Scientist: What is the target?

Colleague: A DinB family protein. The site is a mostly helical surface with adjoining loops, and the binder is a nanobody.

Scientist: Here is the target sequence, possibly a single domain: MKTIIRMMDHMYWANARLFAVLHATADVNYDIIKLMNHIAAAEQVWLTRLEGKSSAHITIWESNDIASLGARLQENERQYKRYINELTEAQLDDQIQYQSQNGTAFQSSIGEILMHVALHGQYHRGQINRALRESSDNPISVDYIMFSRIDS

And the starting nanobody, numbered sequentially along its chain: QVQLQQSGGGLVQAGGSLRLSCAASGRTPIIFAIGWFRQAPGKEREFVGGILLFGSYTTYADSVRGRFTISRDDAKATVYLQMNSLKPEDTAVYYCATLDAFAQDVGPDGYDIWGQGTQVTVSS

Modelled complex:
Amino acid sequence: MKTIIRMMDHMYWANARLFAVLHATADVNYDIIKLMNHIAAAEQVWLTRLEGKSSAHITIWESNDIASLGARLQENERQYKRYINELTEAQLDDQIQYQSQNGTAFQSSIGEILMHVALHGQYHRGQINRALRESSDNPISVDYIMFSRIDS
Amino acid sequence: QVQLQQSGGGLVQAGGSLRLSCAASGRTPIIFAIGWFRQAPGKEREFVGGILLFGSYTTYADSVRGRFTISRDDAKATVYLQMNSLKPEDTAVYYCATLDAFAQDVGPDGYDIWGQGTQVTVSS
């Protein structure tokens, strides 16, 4: 349970760190905004599946402003914290049934889904950092090990 | 440029409570986090805890976890350190500091703008 909570804490921190940079940046590349929206949408889709609800109608919509993206990320954080707060260690092995977009049925444990959400976000944050570097900005570290040192 | 004005502090009996304030002026949207630090005489400055200005994440040093709470009031651009169950070893000068949104180091050495410091003295 502790490791999963730390991975999710990193996800919240990493999203906030990149959002803060984008919020402070005058001309944000739309590809970066699209990647951040994809992270937010995936977080929402997986939480809906964890709660036993259909995710088929979750809108993957593009945000044209940073404030809407920030609000979405903050709501996802709030919802995941609530879900995890009611979760026990034993429940990490509980199986969740869900469908892909083409209707193929899958099942995965709660623990595997939470790890996937954290790792999926980090994959795309790497792409965001590549895009930042291409605009002559320094990359913004969101590596877990950097997060682990915020209080050392 | 951001300036930090601290207030609160003073002398308190062991077991008591104090609230410190750290008010930011200037360009607050570029600040990623506010951290609290303390330095006792003859000791190195140590991290106490921090709060993100985006999201709700807070963190605390082990020595204060459960006794200290960091909160913020965005309308006043102010961060608070609520210190409960104070002990004589909490006696120190307390500092708030900013972590810039573009900072490359997110640990204690990455904090760049510091408040003037507030003395907290806890008597036994």
């Amino acid at each position: 349970m502790k490791t999963i909570i730390r991975m999710m804490d990193h996800m919240y921190w990493a999203n906030a760190r990149l959002f803060a940079v984008l919020h402070a940046t005058a001309d944000v590349n739309y590809d970066i905004i699209k990647l951040m929206n994809h992270i937010a949408a995936a977080e929402q889709v997986w939480l809906t599946r964890l709660e036993g609800k259909s995710s088929a109608h979750i809108t993957i919509w593009e945000s044209n402003d940073i404030a809407s993206l920030g609000a979405r990320l903050q709501e996802n954080e709030r919802q995941y914290k609530r879900y995890i707060n009611e979760l026990t260690e034993a429940q990490l092995d509980d199986q969740i049934q869900y469908q892909s977009q083409n209707g193929t049925a899958f099942q995965s444990s709660i623990g595997e889904i939470l790890m996937h959400v954290a790792l999926h976000g980090q994959y795309h944050r790497g792409q965001i950092n590549r895009a930042l570097r291409e605009s002559s900005d320094n990359p913004i570290s969101v590596d877990y090990i950097m997060f682990s040192r915020i209080d050392s | 440029q951001v300036q930090l004005q601290q207030s609160g502090g003073g002398l308190v009996q062991a077991g008591g409570s104090l609230r410190l304030s750290c008010a930011a002026s200037g360009r607050t949207p570029i600040i990623f986090a506010i951290g609290w630090f303390r330095q006792a005489p003859g000791k190195e400055r140590e991290f106490v805890g921090g709060i993100l200005l985006f999201g709700s994440y807070t963190t605390y040093a082990d020595s204060v976890r459960g006794r200290f709470t960091i909160s913020r009031d965005d309308a006043k651009a102010t961060v608070y350190l609520q210190m409960n169950s104070l002990k004589p070893e909490d006696t120190a000068v307390y500092y708030c500091a900013t972590l810039d949104a573009f900072a490359q180091d997110v640990g204690p050495d990455g904090y760049d703008i510091w408040g003037q410091g507030t003395q907290v003295t806890v008597s036994s």

Colleague: Every structure and outcome we discuss is computed, not measured.

Scientist: What does Ser56Gln do in the binder's CDR2?

Colleague: It is expected to hurt badly. Ser56 hydrogen-bonds to the target's Glu77 and Lys81, while the variant has no reliable placement. Glutamine may be too long to make those bonds.

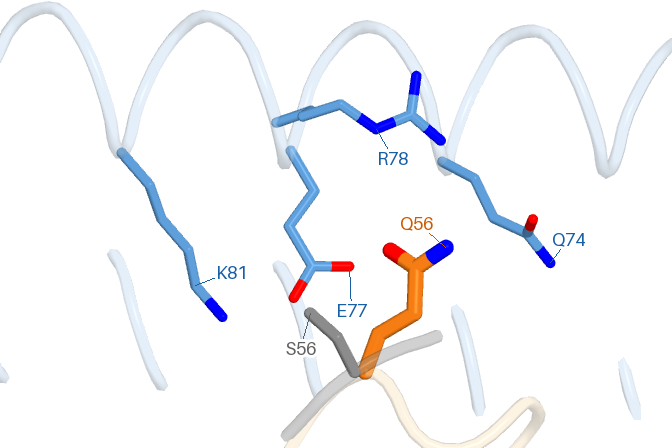
Ser56Gln laid onto the earlier pose by Gln74, Glu77, Arg78 and Lys81, with the old side chain gray, the new one orange and target residues blue. Here and below, any dashes link polar atoms that lie close in one sampled model; the discussion ignores those that don't recur across predictions.

Scientist: And Phe32Arg, in CDR1?

Colleague: Predicted binding is far weaker. Phe32 rests against the target's Trp13, Ala16 and Arg17. Arginine leaves the docking uncertain, perhaps because it brings positive charge to a largely nonpolar patch beside Arg17.

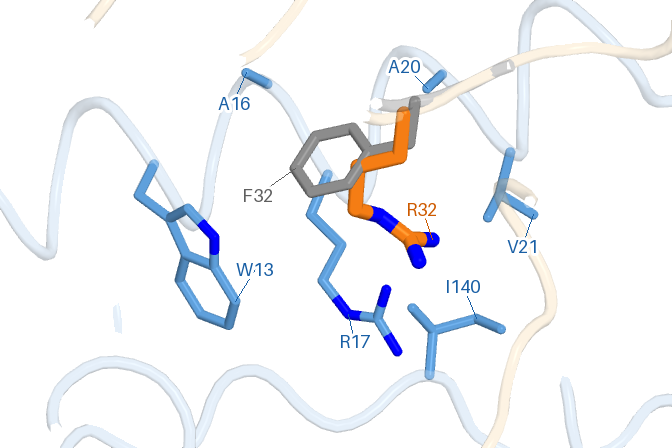
Phe32Arg laid onto the earlier pose near the target's Trp13, Arg17 and Ala20.

Scientist: What about Phe32Leu?

Colleague: That variant is predicted to bind much more weakly, again without a dependable pose. Leucine is nonpolar too, so the patch seems to need the size or flatness of the ring.

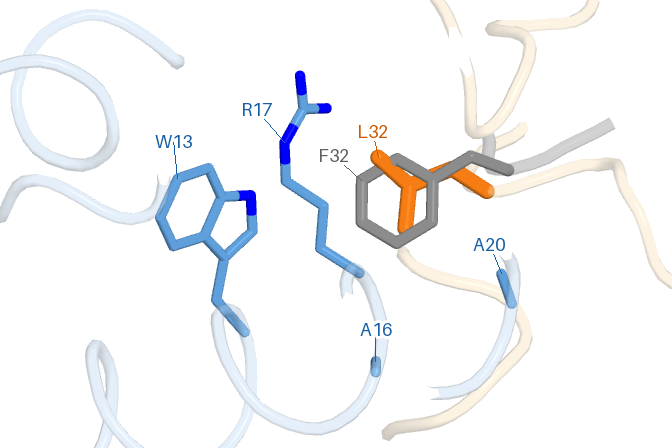
Phe32Leu with the target's Trp13, Ala16, Arg17 and Ala20.

Scientist: How does Phe102Arg fare in CDR3?

Colleague: It is predicted to improve binding and becomes the best design so far. Phenylalanine lies against the target's Val21 and Ala24. Arginine keeps the Val21 contact and hydrogen-bonds to the target's Thr25, suggesting that this spot suits a long chain with a polar tip.

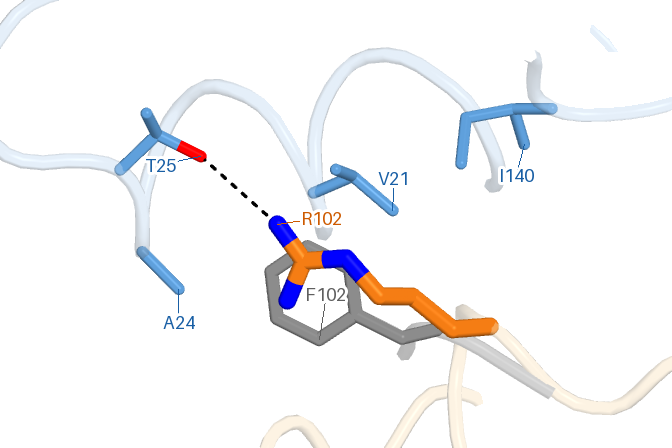
Phe102Arg with the target's Val21, Ala24, Thr25 and Ile140.

Scientist: On that background, what about Thr59Val in CDR2?

Colleague: Predicted binding is about the same, so threonine stays. It packs against the target's Ile150 and hydrogen-bonds to Asp151. Valine, similar in shape but without the hydroxyl, only grazes both, so those contacts appear dispensable.

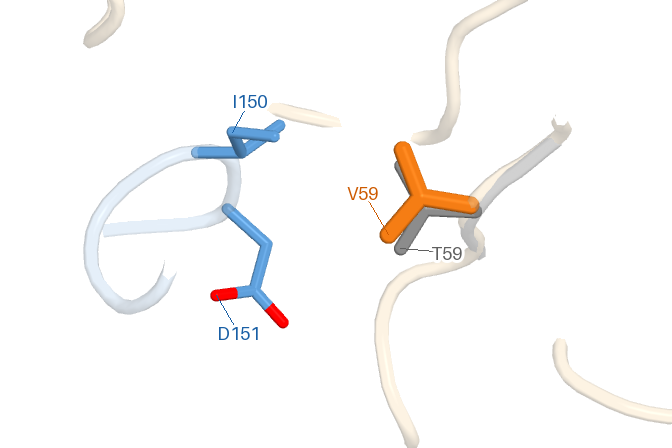
Thr59Val beside the target's Ile150 and Asp151.

Scientist: And Gly107Arg, in CDR3?

Colleague: It is expected to hurt greatly. Glycine just brushes the target's Arg149 and Ile150, and with arginine no trustworthy complex emerges. There may be no room for a side chain, or the loop may need glycine's flexibility.

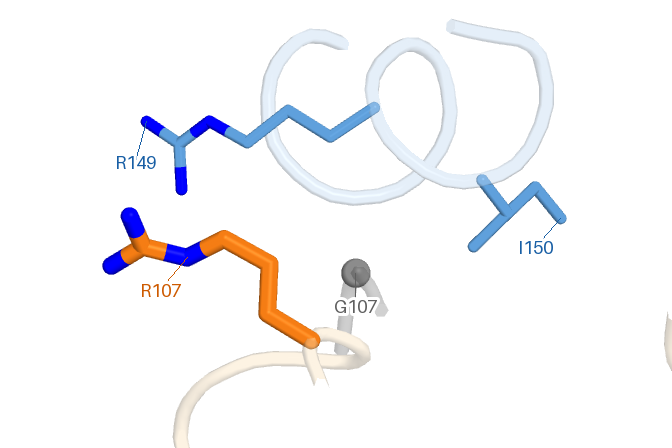
Gly107Arg near the target's Arg149 and Ile150.

Scientist: What happens with Tyr57Val in CDR2?

Colleague: Predicted binding is weaker. Tyr57 packs against the target's Asp9, Phe147 and Ile150, and its backbone bonds to Glu77. Valine exchanges all that for contact with the target's Tyr12. The binder's Phe47 picks up Ile150, but its Val106 loses that contact and its Thr59 loses the Asp151 bond. Valine is probably too short to span this surface.

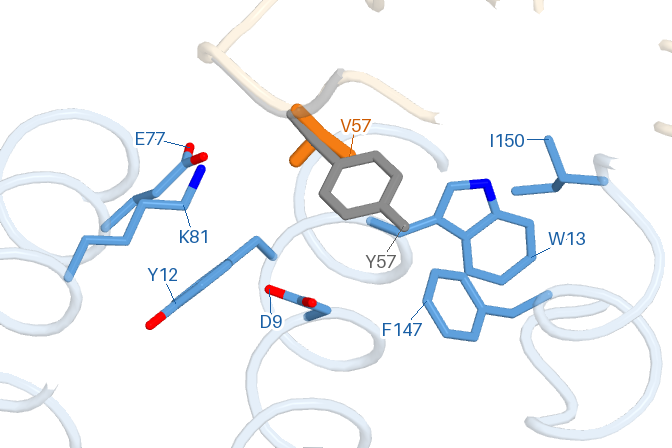
Tyr57Val among the target's Asp9, Tyr12, Phe147 and Ile150.

Scientist: And Phe54Tyr, in the same loop?

Colleague: The prediction hardly moves, and phenylalanine is kept. Both rings sit on the target's Phe19 and Ala20. Tyrosine adds packing on Ala16 and a hydrogen bond to His23, which may only repay the cost of taking its hydroxyl out of water.

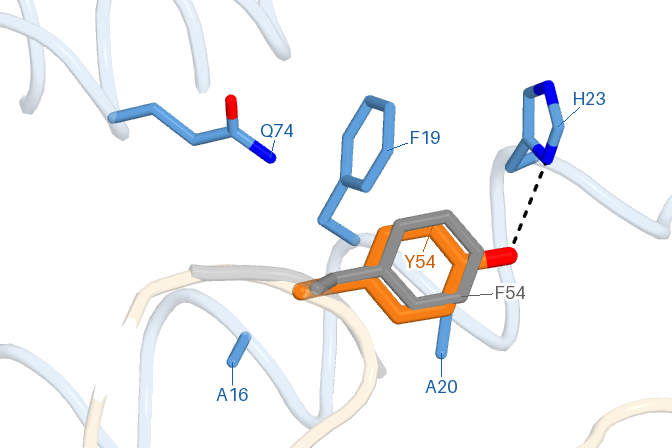
Phe54Tyr with the target's Ala16, Phe19, Ala20 and His23.

Scientist: What does Pro108Ser do in CDR3?

Colleague: It is predicted to impair binding. Proline leans on the target's Ser152. Serine hydrogen-bonds to that residue's backbone instead, while the binder's Thr59 loses its Asp151 bond. Since Thr59Val gives up that bond harmlessly, lost proline packing or rigidity is the likelier cause.

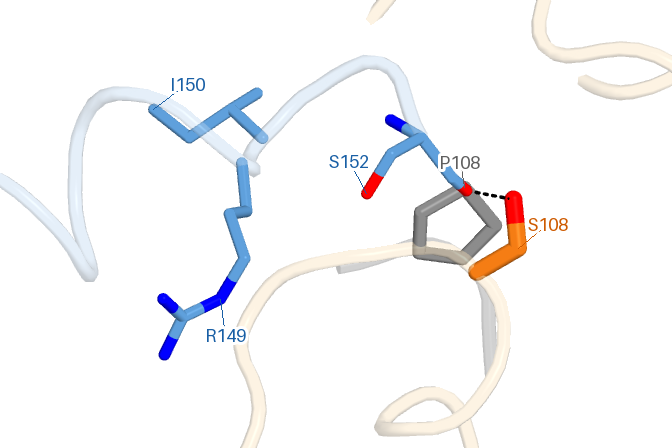
Pro108Ser by the target's Arg149, Ile150 and Ser152.

Scientist: How about Ile30Arg, in CDR1?

Colleague: This variant is predicted to bind more tightly and is now the best design so far. Isoleucine packs against the target's Ala24, which arginine scarcely reaches. Meanwhile, the binder's Phe32 gains contact with Ala20, and its Ala101 with Val21. The benefit may come from those neighbors settling in, since arginine's own contacts don't explain it.

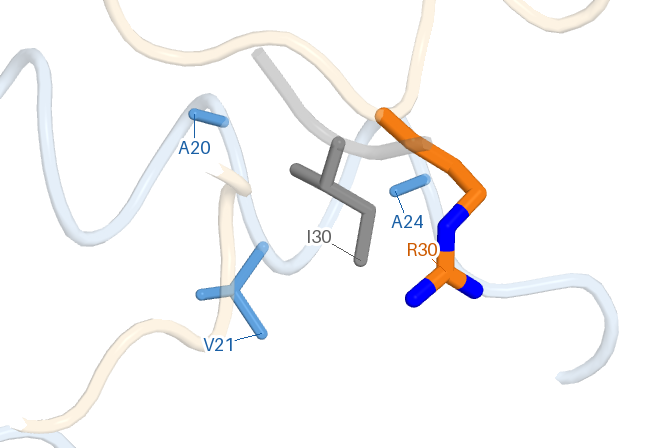
Ile30Arg near the target's Ala20, Val21 and Ala24.

Scientist: With both arginines in place, what does Ser56Pro do?

Colleague: Predicted binding is much weaker. Serine bonds to the target's Glu77 and Lys81, also using its backbone for Glu77. Proline, with neither a hydroxyl nor a backbone NH, merely rests against Glu77, and the binder's Arg102 loses its Thr25 bond. Together with the glutamine result, this points to a need for short-reach hydrogen bonding.

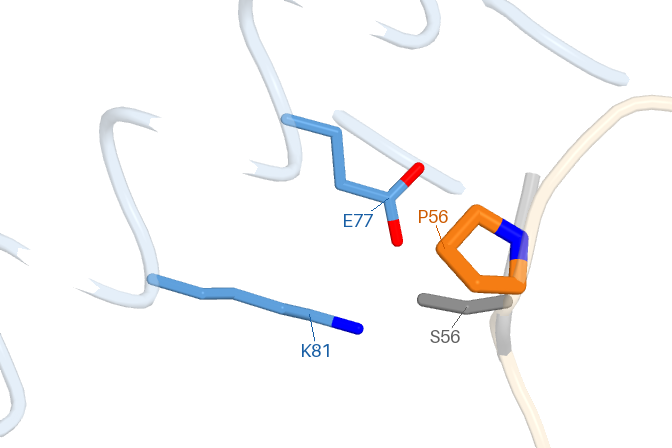
Ser56Pro facing the target's Glu77 and Lys81.

Scientist: And Gly107Asp?

Colleague: It is far inferior by the score. Glycine's light touch on the target's Arg149 and Ile150 gives way to an unresolved binding mode. Both charges fare badly here, so space or loop shape probably matters more than charge.

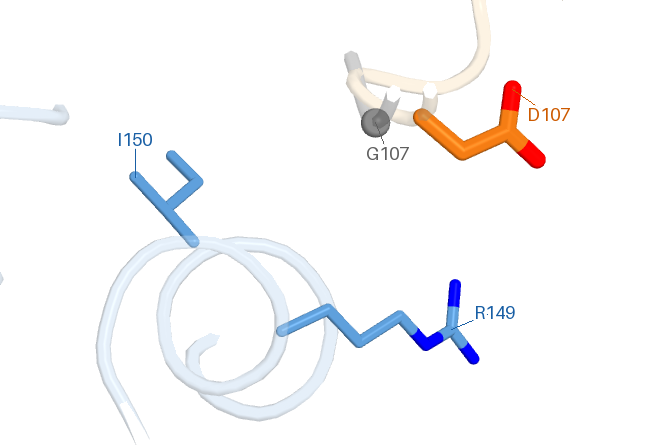
Gly107Asp near the target's Arg149 and Ile150.

Scientist: What about Gly55Ser, in CDR2?

Colleague: It is expected to help, and it joins the best design so far. Glycine only skims the target's Gln74 and Glu77, whereas serine hydrogen-bonds to Glu77. The binder's Tyr57 backbone also bonds to Glu77, and its framework Arg72 to Gln74. Its Arg102 trades the Thr25 bond for a salt bridge with the target's Asp137. A small hydroxyl plausibly completes the network around Glu77.

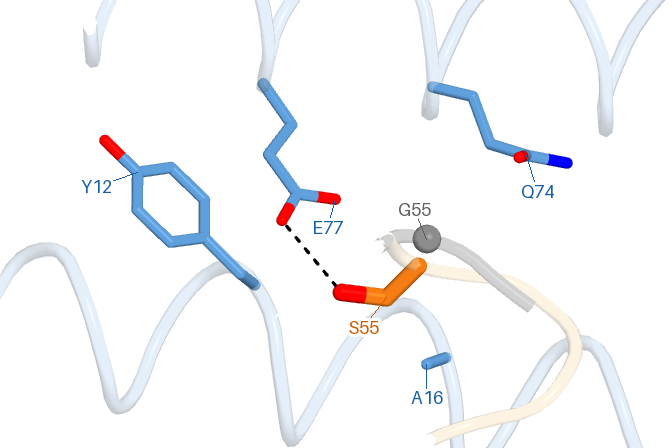
Gly55Ser with the target's Tyr12, Ala16, Gln74 and Glu77.

Scientist: And changing that serine, with Ser55Asn?

Colleague: That is predicted to impair binding severely. Asparagine still bonds to the target's Glu77 and also presses against it, but the binder's Ser56 loses its backbone bond there. The binder's Phe54 leaves Ala20 and His23 for the target's Gly70, Leu73 and Gln74. The larger side chain seems to push the loop out of place.

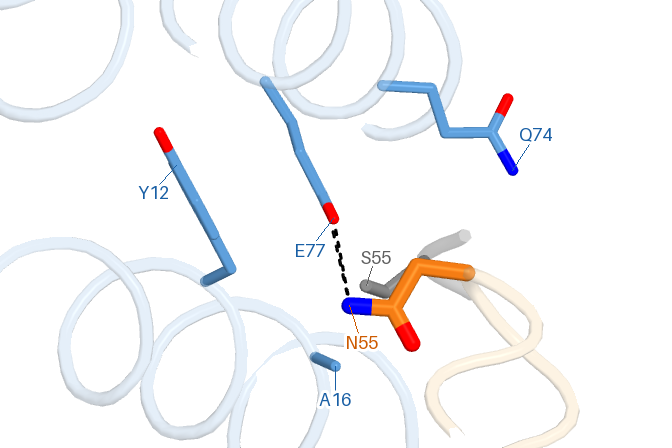
Ser55Asn with the target's Tyr12, Ala16, Gln74 and Glu77.

Scientist: What does Gly107Tyr do?

Colleague: The variant is predicted to bind far more weakly. Like glycine, tyrosine makes only glancing contact with the target's Arg149 and Ile150, and it also grazes Ser152. The binder's Phe47 and Pro108 both come off Asp151, and Pro108 off Ser152. That fits a position with little tolerance for bulk.

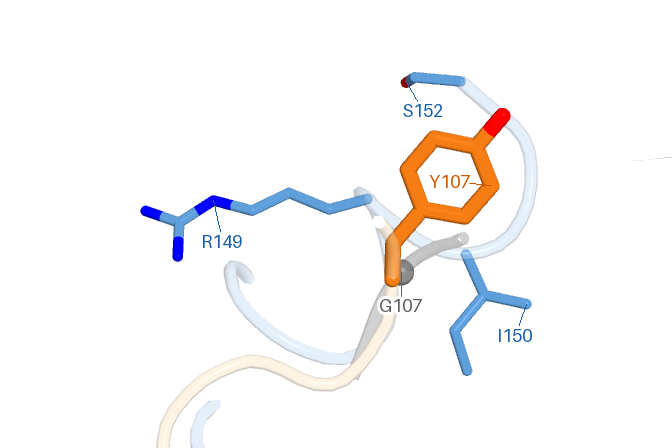
Gly107Tyr by the target's Arg149, Ile150 and Ser152.

Scientist: Which design is best overall?

Colleague: The one carrying Ile30Arg, Gly55Ser and Phe102Arg. Its predicted binding is far stronger than the starting nanobody's, and its interface is modelled with confidence.

Its sequence is: QVQLQQSGGGLVQAGGSLRLSCAASGRTPRIFAIGWFRQAPGKEREFVGGILLFSSYTTYADSVRGRFTISRDDAKATVYLQMNSLKPEDTAVYYCATLDARAQDVGPDGYDIWGQGTQVTVSS

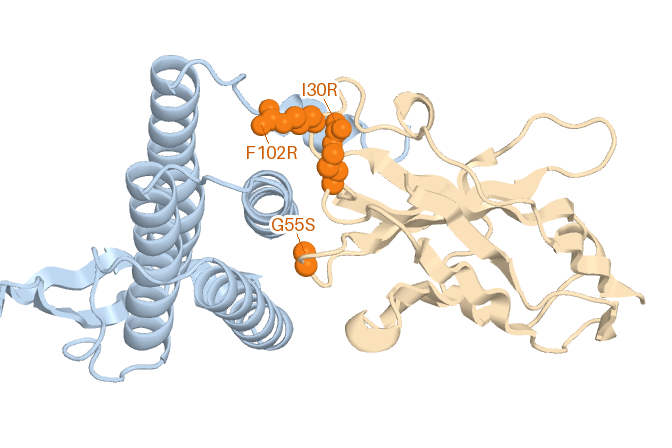
The whole final complex, with the target pale blue, the binder pale orange and side chains that differ from the start as orange spheres.

Scientist: So what does this target want from a binder?

Colleague: The predictions favor aromatic rings at binder position 32, over the target's Trp13, Ala16, Arg17 and Ala20; at 54, over Phe19 and Ala20; and at 57, against Asp9, Phe147 and Ile150. They favor serines at binder positions 55 and 56, bonding to the target's Glu77 and, from 56, Lys81. In CDR3 they favor Gly107 and Pro108 beside the target's Arg149 to Ser152, and Arg102 reaching past Val21 to a polar partner. Arginine also suits binder position 30, apparently indirectly, while 59 accepts threonine or valine.

They argue against replacing the binder's Phe32 or Tyr57 with smaller aliphatic residues, putting charge at 32, lengthening either serine, placing proline at 56 or adding bulk at 107. An extra hydrogen bond is unlikely to pay if it costs packing or loop shape.